# Reading a minibinder's interface with a VOC domain-containing protein

The surface this binder covers on its target, a VOC domain-containing protein, is a patchwork of helices and proline-rich loops. Small nonpolar side chains sit beside charged ones, and the loops offer backbone groups for hydrogen bonding. The binder is a 79-residue miniprotein whose long first helix lies across the patch.

Target sequence: MTNPPPFHIAFPVDDLAAARKFYGSVLGCAEGRSAESWIDFNLYGHQIVAHYKAPSHSPSDLNPRSDLHRNRVDGHDVPVPHFGVVLDMDQWRALADRLTAAGVEFIIEPYLRFKGQPGEQATMFFLDPAGNALEFKAFADRSLLFAK

Starting binder sequence: VSFSKTAYLEAMALSVRRRATRAFARQVERHRGEGLSPEALFALAADKVRAYYTPRYPRGAPFVDRVLAEEFREALRRQ

Predicted structure:
């Protein structure tokens, strides 16, 4: 099986116009269908859907998605809920270059983990305007994606 | 400035505007019962929001300042 079925994920955003600019222009996703309260995007063949949710109110909650539990990953605190795609290394590099040129502020800047080792993998971590976390990975040896 | 950098800044600014606008309104309501004049109340609210964003979003501080100035003027106009 060389083409797994697409998966689908939805996530809350506090501004559909901001989501459209970020996922469409910054990430380069083709826009699909939309309605007053949602927009879907094509993320490397998978359907992702930004759903409008009115922002919660609290002065201390100026930081978007401060409600999310976070864990330490590679010396950084990252939201436990996050999504993205495991790309081919060439696709990952092209995306990393695109995001870097766009001035995206990363939580984990694009880099190689376990460089020079059998489990070498690329990763990068960043937030969308609403504070949703995205991670894009690639493996030098794709057969290790599910290694035990 | 490249087109890609402009799109990122615009996307972030749209979200920050909505959050700053809501935070201003919430600070106004939080302090409404403290006996401040309307002008003093709205200035305090703006100062609270500015104090949050300036150290956390320094590149966007001028943008946040403009948003807060707009909210301040609109709030006074509605008095």

Every structure here is a computational prediction, and every outcome is calculated from the modelled interface rather than measured. Each variant is made from the best design so far, the incumbent, and compared with it. Edits are always to the binder, and target residues are labelled as such.

## Y8H

Y8, in the binder's first helix, rests against target F22, G103 and V104 and hydrogen-bonds to the backbone of target E105. With Y8H in place, the binder is predicted to underperform the incumbent. No reliable bound arrangement emerges, so the new contacts are unknown. Histidine may be too short to cover the nonpolar patch and also reach the backbone. Y8 stays.

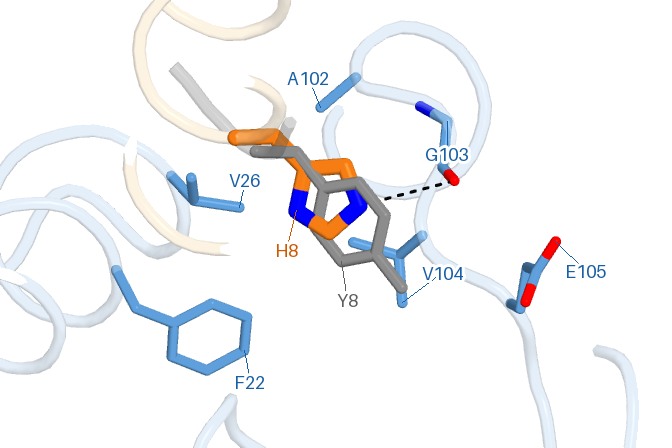
Y8H beside target F22, G103, V104 and E105, with the old side chain gray, the new one orange and target residues blue. Only one of the repeated predictions is pictured each time, with dashes for its possible hydrogen bonds; the discussion ignores those that don't recur across predictions.

## G60L/A61K

G60 and A61 sit in the third helix, and neither keeps a steady contact with the target. G60L/A61K is expected to improve binding, and the variant becomes the incumbent.

L60 just grazes target E105, while K61 finds no lasting partner. Binder Y8 shifts from the backbone of target E105 to its side chain and leaves target F22. Replacing a flexible glycine may steady the helix, though this variant cannot divide the credit between its edits.

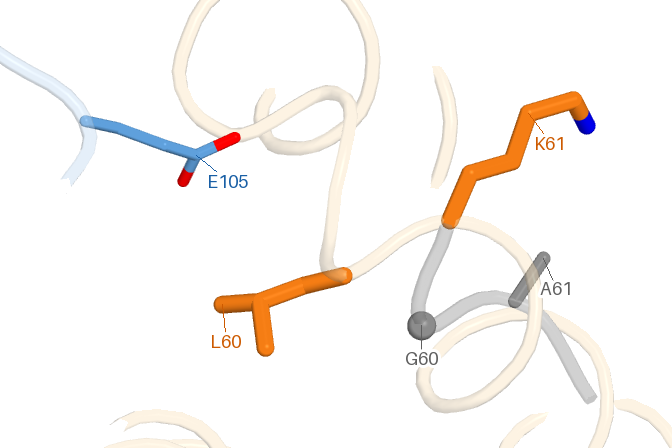
G60L/A61K shown with target E105.

## L60N

L60N swaps the leucine at the edge of target E105 for a polar residue of similar size. In the prediction, the edit appears to compromise binding, so L60 stays. The binder's placement becomes uncertain. Asparagine is both less hydrophobic and less comfortable in a helix, and either property could matter.

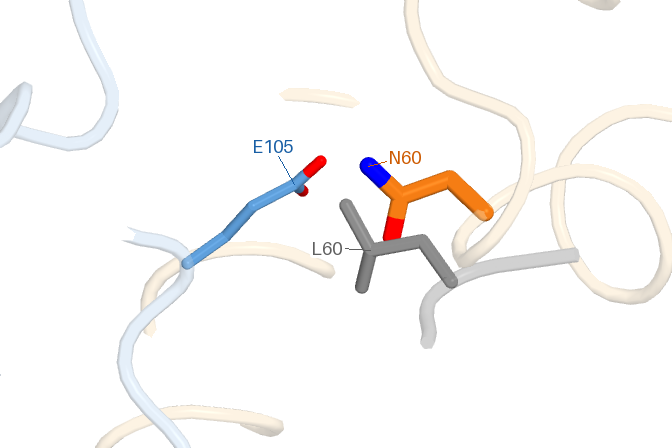
L60N shown with target E105.

## L60A

L60A trims the same leucine, with its light touch on target E105, to a methyl group. Owing to this edit, the modelled complex weakens, and L60 again stays. There is no dependable structure to inspect. Since alanine favors helices, this result and L60N together suggest that leucine's nonpolar bulk matters beyond helix formation.

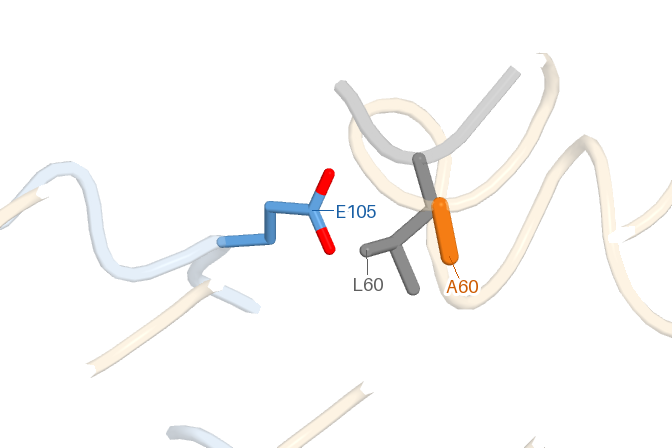
L60A shown with target E105.

## K5E/R19L

Both positions lie in the first helix. K5 has no steady partner in the incumbent, whereas R19 forms a salt bridge with target D14, leans on target P64 and hydrogen-bonds to the backbone of target P129. Adding K5E/R19L should leave predicted binding about the same, and the incumbent stands.

E5 touches target A102, and L19 keeps target P64 but gives up arginine's polar bonds. Those bonds may be dispensable, or the edits may offset each other.

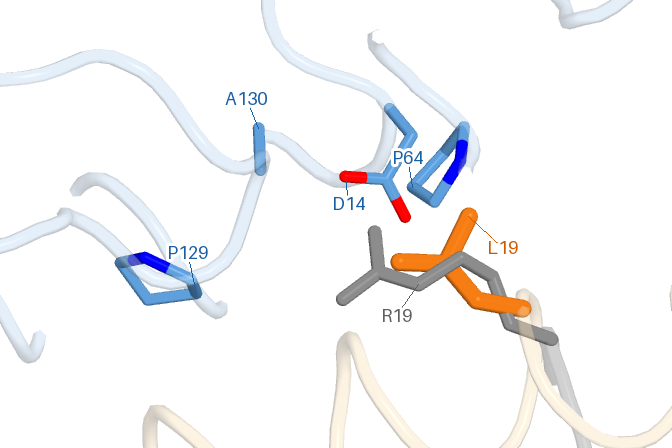
The R19L edit among target D14, P64, P129 and A130.

## R59L

R59, in the third helix, lies against target G103 and E105. Its side chain hydrogen-bonds to the backbone of the former, and its own backbone bonds to the latter. The binder bearing R59L is predicted to underperform the incumbent, so R59 stays. The variant has no well-defined docking position. A plausible cause is that leucine cannot supply arginine's side-chain hydrogen bond or its positive charge beside a glutamate.

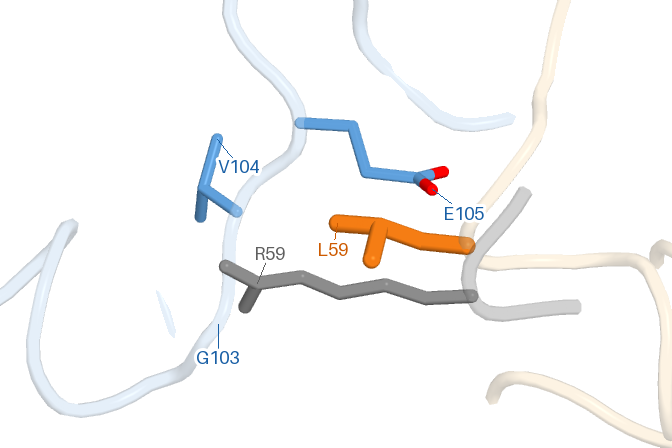
R59L laid onto the earlier design's pose, with target G103, V104 and E105.

## R22F

Binder R22, farther along the first helix, touches target P55. With R22F in place, the binder is predicted to outperform the incumbent by a wide margin, and the edit is carried forward.

The new ring lies against both target P55 and H57, while binder R18 gains packing against target D15 and P55. Proline and histidine offer ring surfaces, which probably suit a flat aromatic partner better than a flexible, charged one.

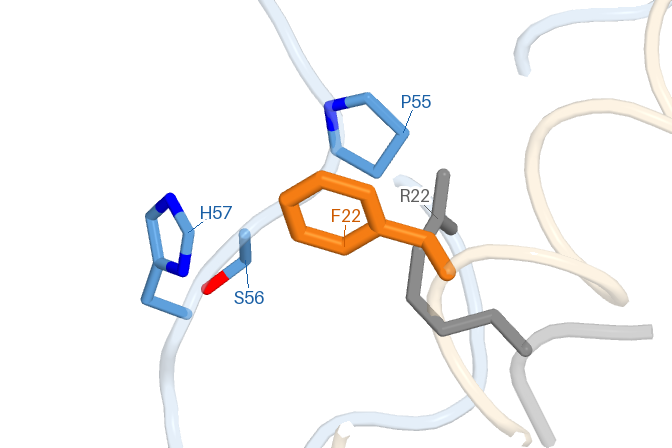
R22F beside target P55, S56 and H57.

## R19L

R19L now comes alone, replacing the arginine that pairs with target D14, touches target P64 and bonds to the backbone of target P129. The edit is expected to improve binding, and it joins the incumbent.

L19 simply rests against target D14. Elsewhere, binder Y8, R26 and Y52 gain hydrogen bonds to the backbones of target E105, H57 and A130, respectively, so the shorter side chain may let the binder settle better. The earlier neutral variant included K5E and lacked R22F, and either difference could explain the contrast.

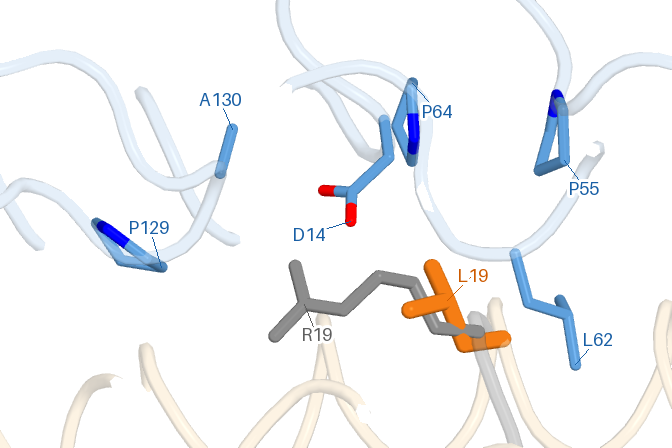
R19L among target D14, P55, L62, P64, P129 and A130.

## F22R

Binder F22 now covers target P55, S56 and H57, and F22R restores the starting arginine. By the computed comparison, this appears to compromise binding, so phenylalanine stays. Arginine keeps only target P55, and binder S15 and L19 lose contacts with target D14. The reversal supports the idea that an aromatic ring seats this part of the helix against the loop.

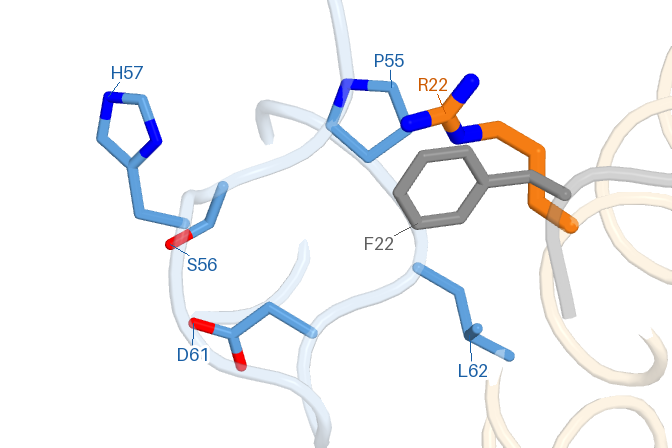
F22R beside target P55, S56, H57, D61 and L62.

## P58Y

P58 begins the third helix and sits against target E105. Owing to P58Y, the predicted complex weakens sharply, and the edit is dropped.

Y58 hydrogen-bonds through its backbone to target E105, but binder F22 and R26 lose contacts with target H57, and binder Y52 loses its bond to target A130. Such distant changes suggest that proline's rigid ring helps set how the whole binder sits.

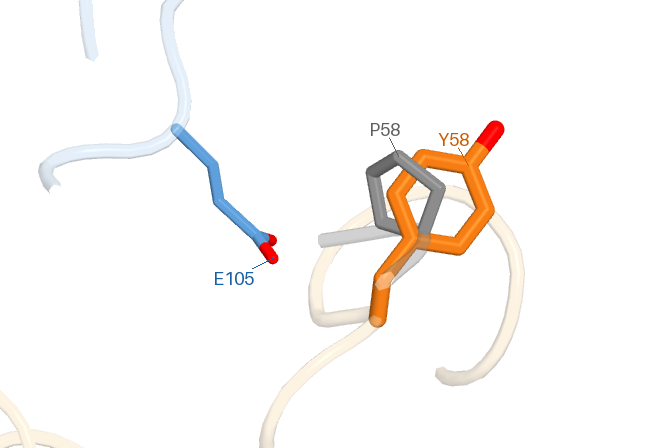
P58Y near target E105, with the old binder laid onto the new pose.

## Y53K

Y53, in the second helix, only brushes target D14 and P129. Adding Y53K should make predicted binding tighter, and this variant takes over as incumbent.

K53 hydrogen-bonds to the backbone of target P129, and binder Y57 gains packing against that same proline. A slender, flexible lysine can probably reach a backbone carbonyl that the stiff tyrosine cannot, and its charge may suit the nearby target D14.

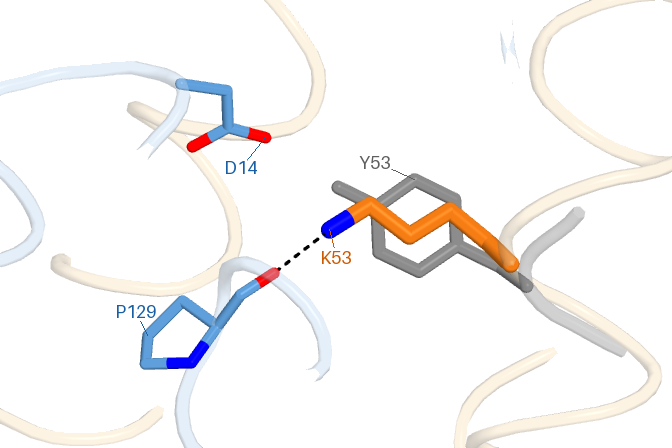
Y53K beside target D14 and P129.

## P58N

P58N puts a small polar residue in place of the proline resting on target E105. The binder bearing it is predicted to fall far behind the incumbent, so P58 stays.

N58 hardly reaches target E105. Binder S15 and Y57 lose contacts with target P129, and binder F22 loses target A54. With both a large and a small replacement faring badly, proline's backbone constraint is the likelier missing ingredient.

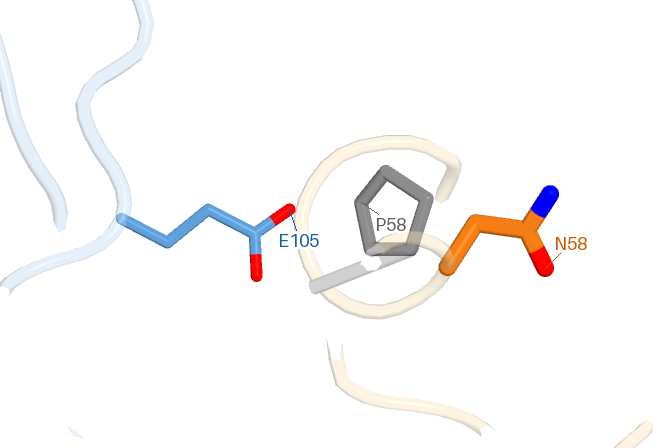
P58N shown with target E105.

## A7D

A7, early in the first helix, touches target K21. With A7D in place, the binder roughly matches the incumbent in predicted binding, and the edit is not kept. D7 contacts target K21 and S25 and forms a salt bridge with the lysine. The new attraction may only repay the cost of pulling water away from the charges.

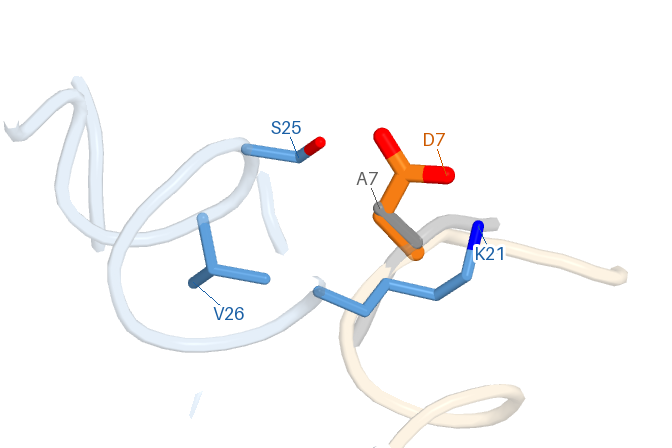
A7D beside target K21, S25 and V26.

## K5F

In this incumbent, K5 rests against target A102 from the start of the first helix. K5F is expected to leave binding essentially as is, so K5 stays. F5 makes no persistent target contact. An aromatic ring presumably offers little where it has no surface to lie on.

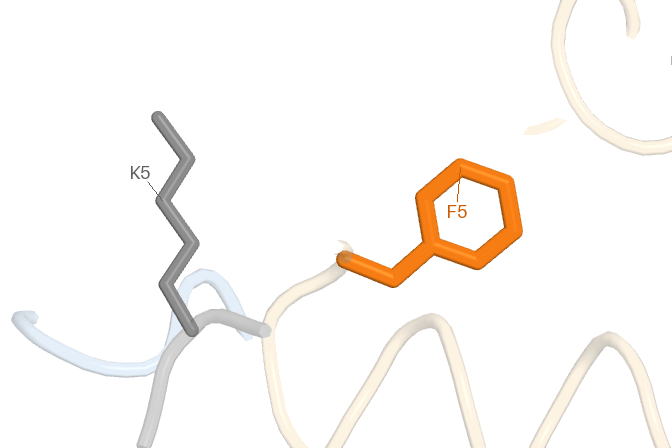
K5F with the old binder laid onto the new pose and no target residue close enough to draw.

## V49Y

V49, in the second helix, makes only glancing contact with target L62. According to the prediction, V49Y appears to compromise binding severely, and valine stays.

Y49 still only skims target L62. Binder K53 gains a salt bridge with target D14, but binder F22, Y52 and Y57 lose contacts with target A54, A130 and P129, respectively. The extra bulk may disturb how the binder's helices fit together.

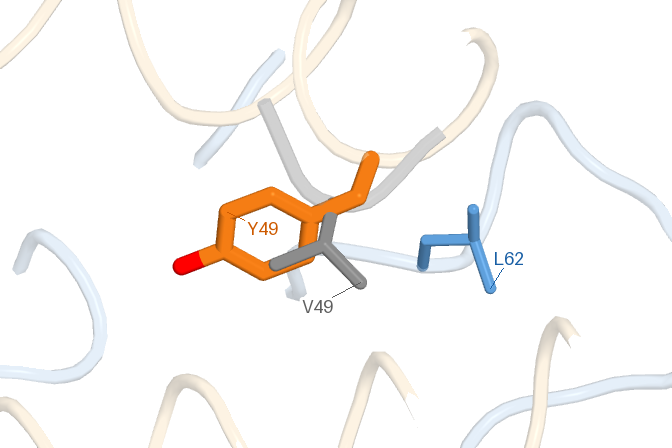
V49Y shown with target L62.

## S15Y/R56K

S15, in the first helix, hydrogen-bonds to target D14 and the backbone of target P129, nestling against that proline. R56, in the second, forms a salt bridge with target D67, touches target L127 and lies near the like charge of target R70. Owing to S15Y/R56K, the computed complex weakens greatly, and neither edit is kept.

The prediction settles on no trustworthy placement. Tyrosine may overcrowd serine's niche, and lysine may fail to reproduce arginine's contacts, but their effects cannot be separated here.

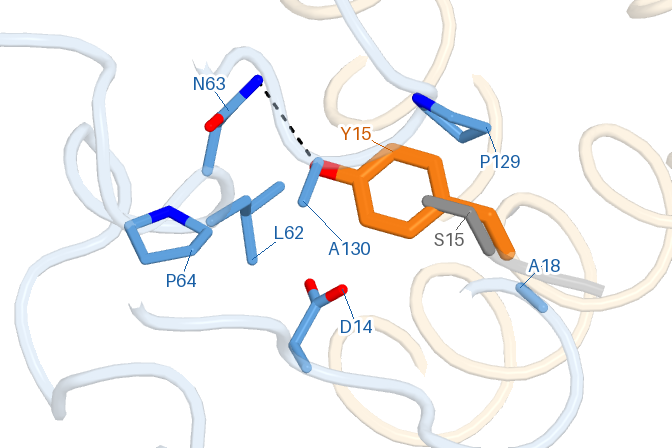
The S15Y edit among target D14, A18, L62, N63, P64, P129 and A130.

## M12L

M12, in the first helix, lies against target P129. Adding M12L should make modelled binding weaker, so methionine stays.

L12 still touches target P129, so the local contact does not explain the result. Nearby, binder A7 and A11 lose target K21 and A18, and binder Y8 trades its bond to the backbone of target E105 for other contacts. Branched leucine may nudge the helix where flexible methionine adapts.

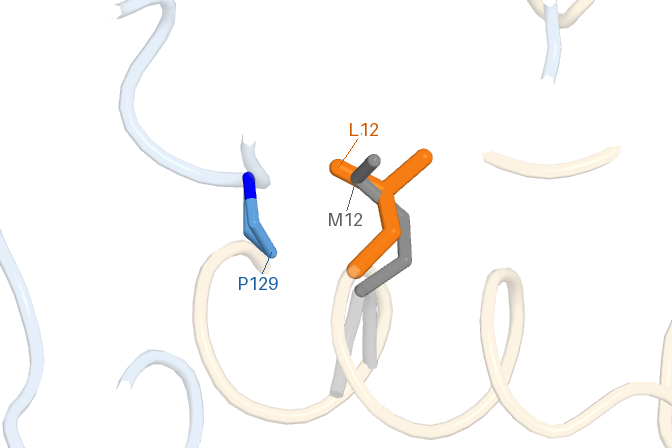
M12L shown with target P129.

## R19L/R22F/Y53K/G60L/A61K

The best design overall carries these five edits and is predicted to bind far better than the start, with a confidently modelled interface.

Final binder sequence: VSFSKTAYLEAMALSVRRLATFAFARQVERHRGEGLSPEALFALAADKVRAYKTPRYPRLKPFVDRVLAEEFREALRRQ

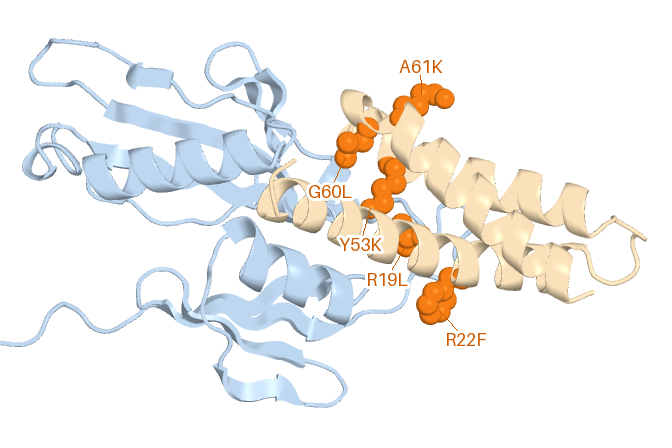
The whole final complex, with the target pale blue, the binder pale orange and side chains that differ from the start as orange spheres.

## What this target wants from a binder

Along the first helix, the predictions favor aromatic anchors: tyrosine at position 8 against target F22, G103 and V104, and phenylalanine at 22 against the loop around target P55. The latter gives the largest predicted gain in the series. With that ring present, leucine is preferred to arginine at 19, even at the cost of a salt bridge.

Around target P129, the favored design combines packing with hydrogen bonds to the target backbone, using binder M12, S15, K53 and Y57. Methionine does better than leucine at 12, and lysine better than tyrosine at 53. Near target E105, the predictions favor a rigid proline at 58, arginine at 59, which in the final model also pairs with target E109, and a sizeable nonpolar leucine at 60.

They argue against replacing binder P58, putting a bulky tyrosine at 49, or combining S15Y with R56K. Positions 5 and 7 tolerate the edits tried but gain nothing from them. A new salt bridge can be neutral while a residue that scarcely meets the target matters greatly, so the predictions seem to favor side chains that keep the whole interface seated.